Researcher: The binder covers a mostly helical patch, bordered by loops and strands, on an antibiotic biosynthesis monooxygenase from Anaerolineae.

The target is: MAYIYQVSFDIKPEQMNQIEIGASLERTAGYLRTLLPEAPGFITVRAMYALDYQESIHIVVETAWQTWDDLEGHRHSALAEDKVLMEFQPHISLQHLTVHLYEDMA

The starting antibody Fv is: VH: EVQLVESGGGLVQPGGSLRLSCAASGFTLKYDLIHWVRQAPGKGLEWVAYILADVDFTYYADSVKGRFTISADTSKNTAYLQMNSLRAEDTAVYYCARDNVRSTPKGKYSVYWGQGTLVTVSS VL: DIQMTQSPSSLSASVGDRVTITCRASQSIYNAVAWYQQKPGKAPKLLIYSASKLASGVPSRFSGSRSGTDFTLTISSLQPEDFATYYCQQMLFRQSHTFGQGTKVEIK

Structure prediction before any mutation:
């Protein structure tokens, strides 16, 4: 059972093309994979974008954690938000980010 | 000035190996997407592979997967294509190309191509 | 690999003609398509990216459009320097950047 910290936002096609989005996502995930293995309970990072948008591309970065307390520690750090902003500025800012917390019922 | 210079092409027997180099200048290779694209004589363009070197991400065409390896040495600002188990159908001019993958306020998407290096696989 | 089916394989046209070249992707790729022009002995030149955006320095007679998985390059009034071979390319990240087979545009 895992706990998911999800950061999401939208990018318009005029802001970034698909190759730019892909590279920025790969960098975001790469930085998180470098930094998070020392954090208690870290499992993995996923980066995804939706293929079914017509006007905006929906983008998701998720980190997965073994326990709720591990996720809470991650949430207070704001590390995922910081790395997303680092790679997607100037096209997005903190106000564009949506955060959701999930329990993976698998 | 952005420049890409391919080298390492030549004549090789089937089953042989060859390493191509793509020396970059005028930009930092580590932060851009570097491709290899080939064109057989009288034929169309065929994409081969790309690398995003700063996170070591690579992707390959099905036709070369398992036989070719794309890599980069960021200290030399150079990308490579290691080609093993070469076949006659690998005969082509091999281009390296650079996609700018960084968004800038004034920049537009651009692709810069080298001049190509010929690889001939013949018995 | 995603297939890019380009048509026609060749066409003959006169200066001033409208020319249309199409590509069909074998699956949804959103707008991740580039169009290239290539002249003999030269590296390809980018014309269009993101299906419809004109690359820097490319004349406005070139345009691109998308309808679902069908992509079109249009030259509104063919000029002498436009006789070349044209390729579409799929550009979705984490996929093969497959080219179409090419379309040779020749003088009628």
């Amino acid at each position: 059972m895992a706990y998911i910290y999800q950061v999401s936002f939208d990018i318009k096609p005029e802001q970034m093309n698909q190759i730019e989005i892909g590279a920025s996502l790969e960098r975001t995930a790469g930085y998180l994979r470098t930094l998070l293995p020392e954090a208690p309970g870290f499992i993995t990072v996923r980066a995804m974008y939706a293929l079914d948008y017509q006007e905006s591309i929906h983008i998701v970065v998720e980190t997965a954690w073994q326990t709720w307390d591990d996720l809470e520690g991650h949430r207070h750090s704001a590390l995922a938000e910081d790395k997303v902003l680092m790679e997607f500025q100037p096209h997005i800012s903190l106000q564009h980010l949506t955060v959701h917390l999930y329990e993976d019922m698998a | 000035e952005v420049q890409l210079v391919e080298s390492g092409g030549g004549l090789v027997q089937p089953g042989g190996s060859l390493r191509l180099s793509c020396a970059a200048s005028g930009f930092t290779l580590k932060y851009d997407l570097i491709h290899w694209v080939r064109q057989a004589p009288g034929k169309g363009l065929e994409w081969v592979a790309y690398i995003l070197a700063d996170v070591d991400f690579t992707y390959y065409a099905d036709s070369v997967k398992g036989r070719f390896t794309i890599s980069a040495d960021t200290s030399k600002n150079t990308a490579y294509l290691q080609m093993n188990s070469l076949r006659a159908e690998d005969t082509a001019v091999y281009y390296c190309a650079r996609d700018n993958v960084r968004s800038t306020p004034k920049g537009k998407y651009s692709v810069y191509w080298g001049q190509g290096t010929l690889v001939t696989v013949s018995s | 690999d995603i297939q890019m089916t380009q048509s026609p394989s060749s066409l003959s046209a006169s200066v001033g003609d409208r020319v249309t070249i199409t590509c069909r992707a074998s699956q949804s790729i959103y707008n991740a398509v580039a169009w290239y022009q290539q002249k003999p002995g030269k590296a390809p030149k980018l014309l269009i990216y993101s299906a419809s955006k004109l690359a820097s320095g490319v004349p406005s007679r070139f345009s691109g459009s998308r309808s679902g998985t069908d992509f079109t390059l249009t030259i509104s009034s063919l000029q002498p320097e436009d006789f070349a071979t044209y390729y579409c390319q799929q550009m979705l990240f984490r996929q093969s950047h497959t080219f179409g087979q090419g379309t040779k545009v020749e003088i009628k």

What holds them together?

Modeller: Hydrophobic binder side chains gather around target I19 and A23, while light R94 and heavy D54 form salt bridges with target E26 and R27, respectively. Every structure and outcome here is computed, not measured. Numbering is sequential along each chain, with no antibody scheme. Binder residues always carry "heavy" or "light"; the rest are the target's. Each design edits the incumbent, the best so far.

Researcher: Can I order heavy D54K + heavy V55I + heavy S103R + light S28P without worrying about losing binding?

Modeller: No, predicted binding drops sharply, and the design has no reliable pose. Heavy D54 pairs with R27, so lysine would turn an attraction into a repulsion. That is a plausible cause, though the four edits cannot be separated. The start remains the incumbent.

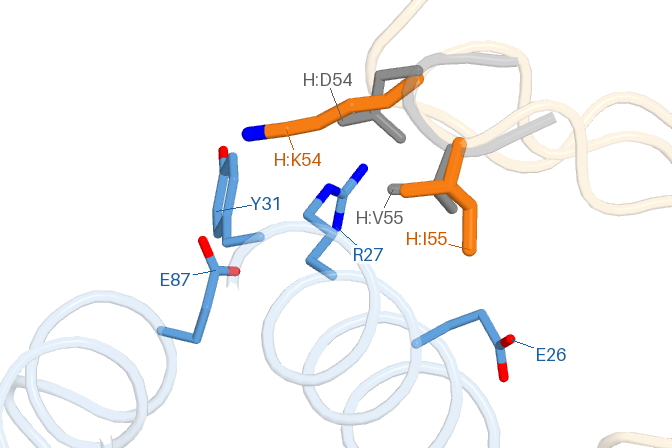
Heavy V55I + heavy D54K are overlaid on the incumbent's pose near target E26, R27, Y31 and E87, with old side chains gray, new ones orange and target residues blue. Dashes in these pictures mark polar contacts in a single prediction; the discussion ignores those that don't recur across predictions.

Researcher: Is heavy D99P + heavy S103T + light Y49H likely to gain or lose affinity?

Modeller: It is predicted to lose a great deal. Heavy D99 and light Y49 only graze the target, and heavy S103 hydrogen bonds to H91. Proline might distort the third heavy loop, but there is no dependable structure to check.

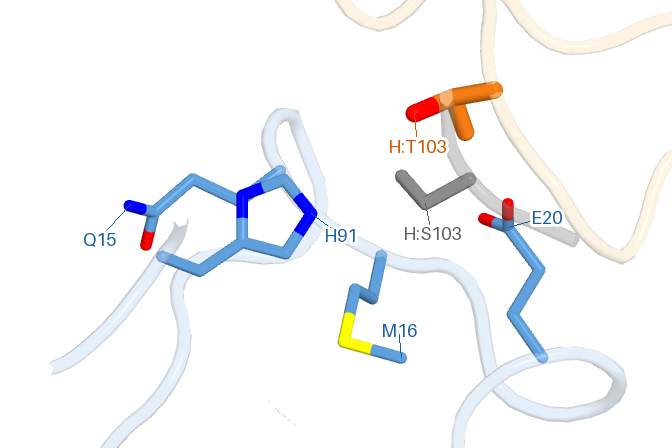
Heavy S103T is shown with target Q15, M16, E20 and H91.

Researcher: Will the target be bound less tightly after heavy Y31F + heavy L52F + heavy F57Y + light Y30D?

Modeller: Yes, far less tightly in the prediction, with its placement uncertain. Heavy L52 fits against A23, E26 and R27, where phenylalanine may crowd the helix. Heavy Y31 bonds to R27 through its backbone, so losing its hydroxyl is a less obvious culprit.

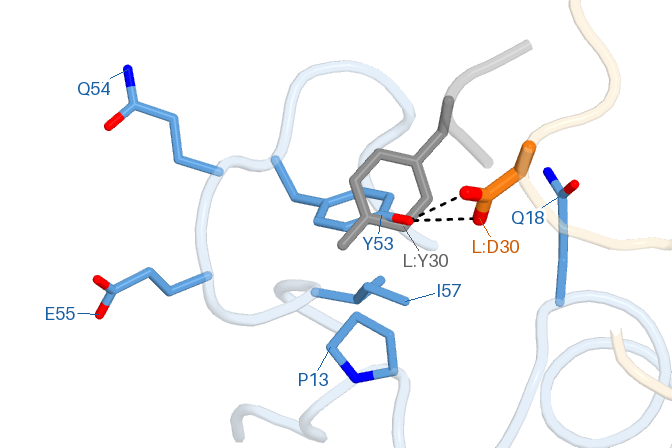
Light Y30D is shown near target P13, Q18, Y53 and Q54.

Researcher: Does the binder attach better after heavy Y31D + heavy V55I + heavy Y109D + light F93Y?

Modeller: No, it is expected to attach much less well, and no clear pose emerges. Heavy Y109 rests on I19, and light F93 on G22, A23 and E26. An acid beside I19 or a hydroxyl pressed against the helix could be costly to bury.

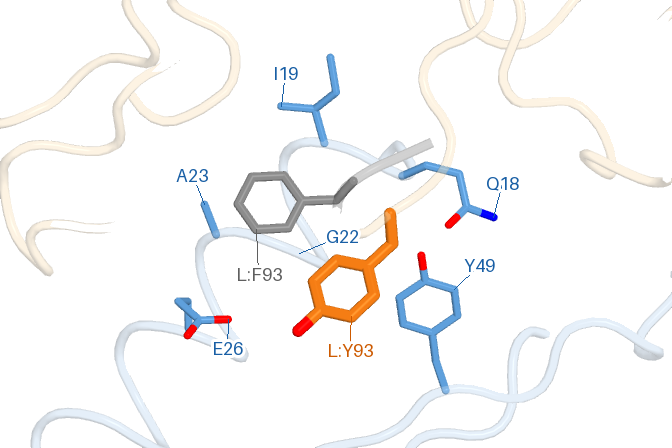
Light F93Y is overlaid on the incumbent's pose near target G22, A23 and E26.

Researcher: Is heavy L52S + heavy S103Y + heavy Y109E + light S50Q a gain-of-affinity combination?

Modeller: No, modelled affinity falls steeply, leaving the new contacts unknown. Serine would give up much of the packing by heavy L52, and an acid again replaces heavy Y109 beside I19. Lost hydrophobic contact is a reasonable inference.

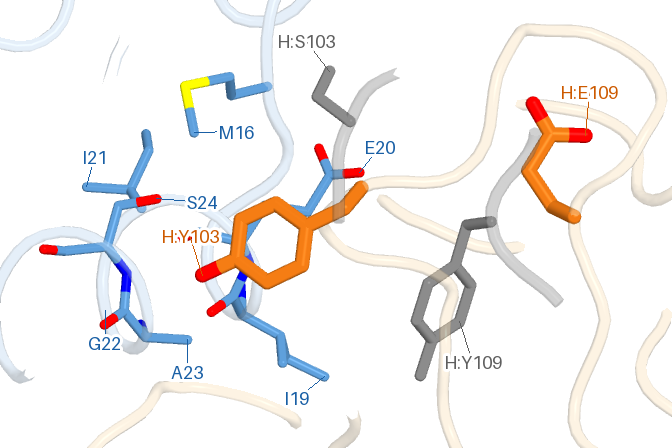
Heavy S103Y + heavy Y109E are overlaid on the incumbent's pose near target I19, E20 and A23.

Researcher: Would ordering light N31Y give me a better binder than I have now?

Modeller: Yes, a better predicted binder, and it becomes the incumbent. In the first light loop, the asparagine only brushes Q18, whereas tyrosine reaches Y53 and packs against it, which probably explains the gain. Elsewhere, heavy R102 gains a salt bridge with E87 and heavy S103 loses its bond to H91.

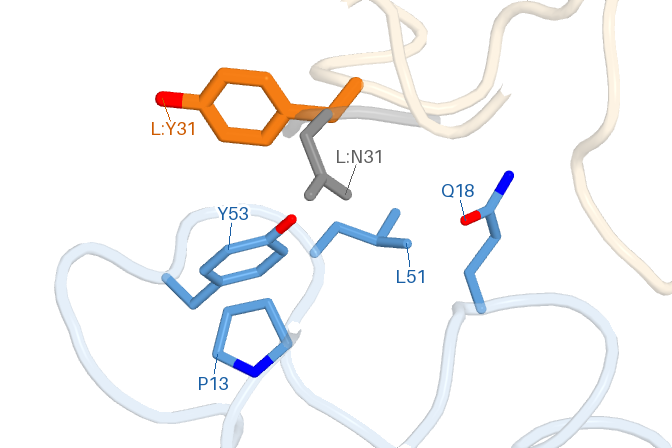
Light N31Y is shown with target P13, Q18, L51 and Y53.

Researcher: Can I add heavy K30I + heavy L33Y + heavy V101R + heavy R102A without losing binding?

Modeller: No, computed binding drops greatly, with no trustworthy pose. Heavy V101 sits against I19, E20 and A23, where arginine may be too long, and heavy R102A removes the side chain that pairs with E87. Either could contribute.

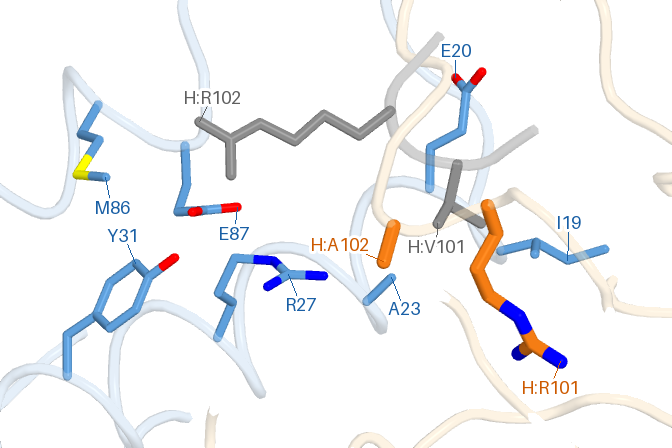
Heavy V101R + heavy R102A are shown near target I19, A23, R27 and E87.

Researcher: Assess whether heavy V101T + heavy S103T + light Y30G is likely to gain or lose affinity.

Modeller: Likely neither; predicted affinity holds, so the incumbent stays. Heavy T101 keeps the A23 contact and hydrogen bonds to R27, while heavy T103 bonds to E20. However, light G30 gives up packing against L51 and D52, the pose shifts, and the second heavy loop loses contacts with target E26 and Y31. Gains and losses may cancel.

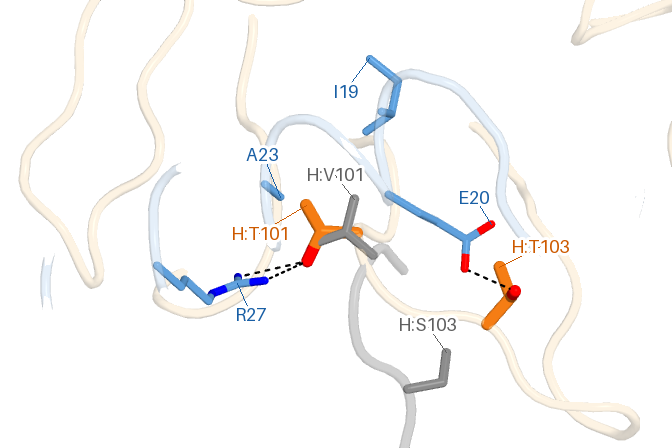
Heavy V101T + heavy S103T are shown with target I19, E20, A23 and R27.

Researcher: Will the target be held less tightly after heavy K30R + heavy K106I + light Y30I + light F93N?

Modeller: Yes, much less tightly by prediction, and the binder cannot be placed reliably. Asparagine probably cannot replace the broad ring of light F93 against G22 and A23. The edits also alter heavy K106, which lies on P90, and light Y30, so the cause is uncertain.

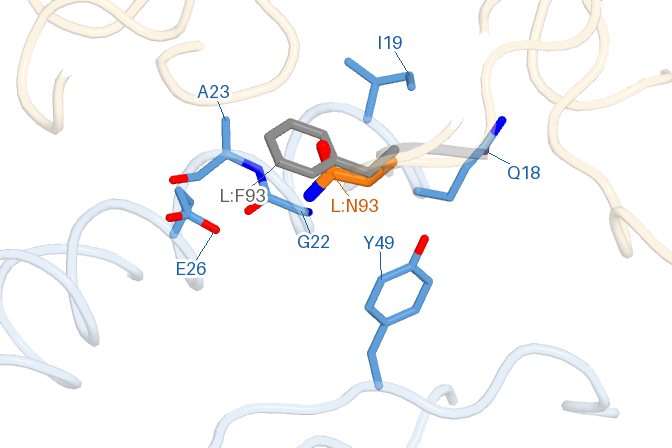
Light F93N is overlaid on the incumbent's pose near target G22, A23 and E26.

Researcher: With light Y30G alone, does the binder attach better than before?

Modeller: No, it is modelled to attach about as before, and the edit is not kept. Packing against L51 and D52 disappears, but heavy L33 and heavy Y109 settle onto I19, and light Y31 bonds to the M16 backbone. The ring of light Y30 seems dispensable.

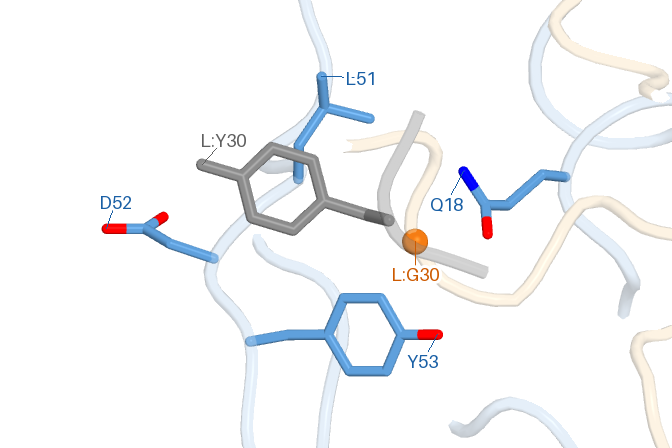
Light Y30G is shown with target Q18, L51, D52 and Y53.

Researcher: Is heavy G107S + light Y30G + light A32G + light M91L a gain-of-affinity combination?

Modeller: Yes, predicted affinity improves, and all four edits enter the incumbent. Light L91 packs against I19 as methionine does, both new glycines only skim the target, and heavy S107 makes no lasting contact. Elsewhere, heavy L33 meets I19 and heavy S103 bonds to E20, while the E87 salt bridge is lost. Light Y30G is neutral alone, so the other edits presumably matter, but the contacts do not reveal which.

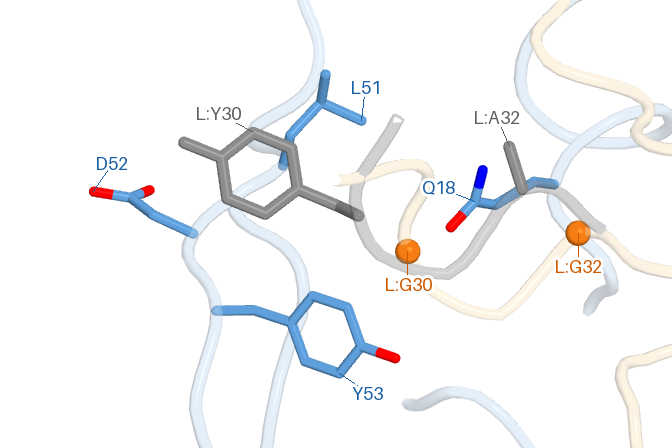
Light Y30G + light A32G are shown with target Q18, L51, D52 and Y53.

Researcher: Would heavy L52R + heavy F57K + light F93W give me a better binder?

Modeller: No, a far worse one in the prediction, without a settled pose. All three positions touch E26, so positive charges might look attractive. Yet heavy L52 and light F93 also lie against A23, and larger side chains may not fit there.

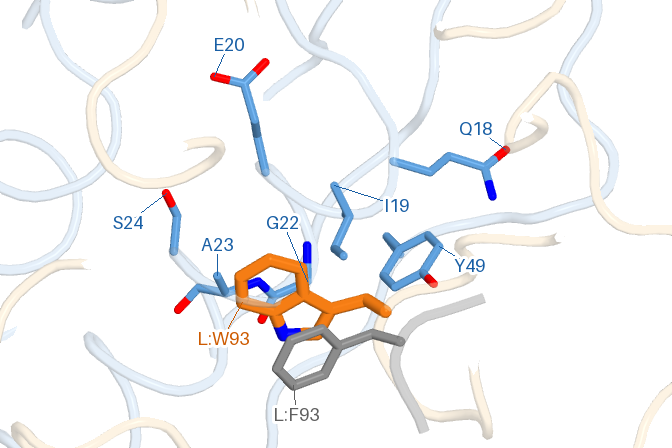
Light F93W is overlaid on the incumbent's pose near target I19, G22, A23 and Y49.

Researcher: Can I order light G30P + light Y31N + light F93Q without risking binding?

Modeller: No, expect a large drop; the new interface is unresolved. In the incumbent, light Y31 touches P13, N17, Q18, Y53 and I57, and reverting it undoes an edit that helps alone. Glutamine also removes the ring of light F93 from the helix. Both losses plausibly hurt.

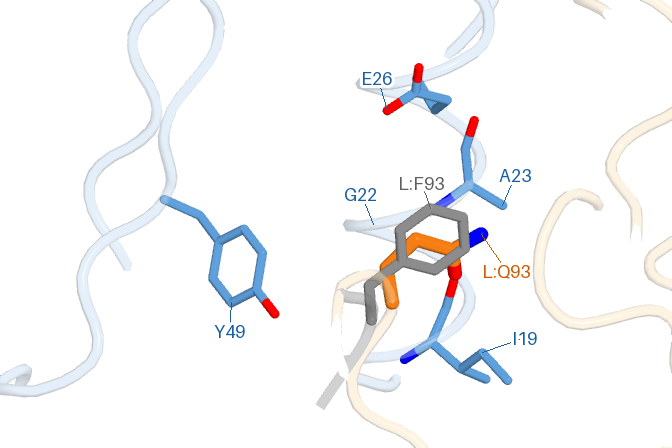
Light F93Q is overlaid on the incumbent's pose near target G22, A23 and E26.

Researcher: Is heavy S103T alone likely to gain or lose affinity?

Modeller: Likely neither; computed affinity holds, and the incumbent keeps serine. Both residues bond to E20 through hydroxyl and backbone, which may be why they are interchangeable. Threonine adds packing against E20 and a backbone bond to H91, while heavy Y109 loses its E20 contact.

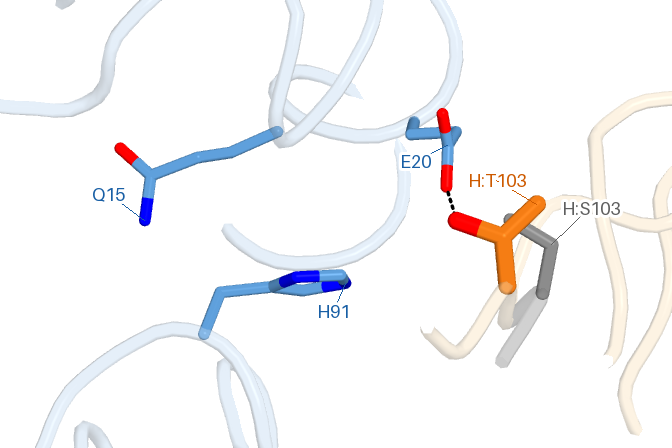
Heavy S103T is shown with target Q15, E20 and H91.

Researcher: Will the target be bound less tightly after heavy F57T + heavy V101T + light H97F?

Modeller: No, more tightly by prediction, and this design becomes the incumbent. Heavy T57 and heavy T101 keep packing against E26 and A23, respectively, while adding hydrogen bonds to E26 and R27. Light F97 offers I19 a more hydrophobic ring than histidine. The E87 salt bridge returns and light R66 bonds to Y53, although heavy Y109 stops packing against I19 and E20. Each edit looks chemically suitable, but none is tested alone.

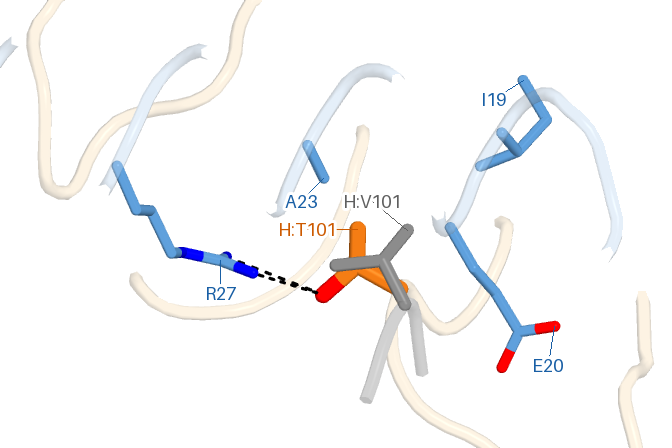
Heavy V101T is shown with target I19, E20, A23 and R27.

Researcher: Which design is best overall?

Modeller: That incumbent, which is predicted to bind far better than the start. It carries heavy F57T + heavy V101T + heavy G107S + light Y30G + light N31Y + light A32G + light M91L + light H97F.

Its sequence is: VH: EVQLVESGGGLVQPGGSLRLSCAASGFTLKYDLIHWVRQAPGKGLEWVAYILADVDTTYYADSVKGRFTISADTSKNTAYLQMNSLRAEDTAVYYCARDNTRSTPKSKYSVYWGQGTLVTVSS VL: DIQMTQSPSSLSASVGDRVTITCRASQSIGYGVAWYQQKPGKAPKLLIYSASKLASGVPSRFSGSRSGTDFTLTISSLQPEDFATYYCQQLLFRQSFTFGQGTKVEIK

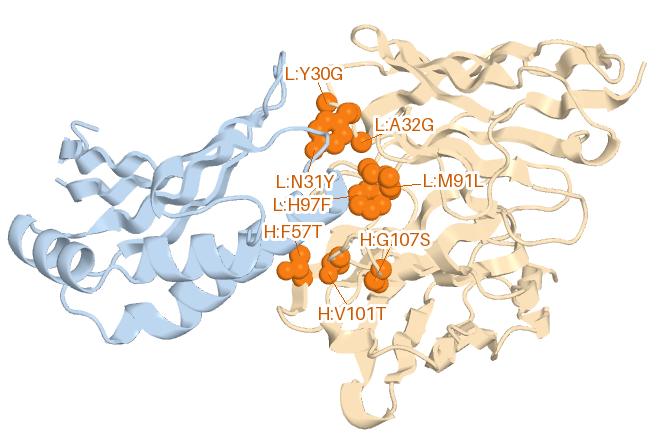
The whole final complex is shown with the target pale blue, the binder pale orange and side chains that differ from the start as orange spheres.

Researcher: What does this target want from a binder?

Modeller: The predictions favor a hydrophobic center, with heavy L33, light L91 and light F97 around I19, and heavy L52 and light F93 against A23. Beside it they favor tyrosine at light position 31, spanning P13, Q18 and Y53; this is the only gain traced to a single edit.

The charged residues suit polar partners: light R94 and heavy T57 for E26, heavy D54 and heavy T101 for R27, heavy R102 for E87, and serine or threonine at heavy position 103 for E20. Light position 30 needs no side chain.

The predictions discourage reversing the charge of heavy D54, putting acids at heavy position 109, and replacing heavy L52 or light F93 with larger or more polar residues. Those warnings all come from combined edits, so each remains an inference.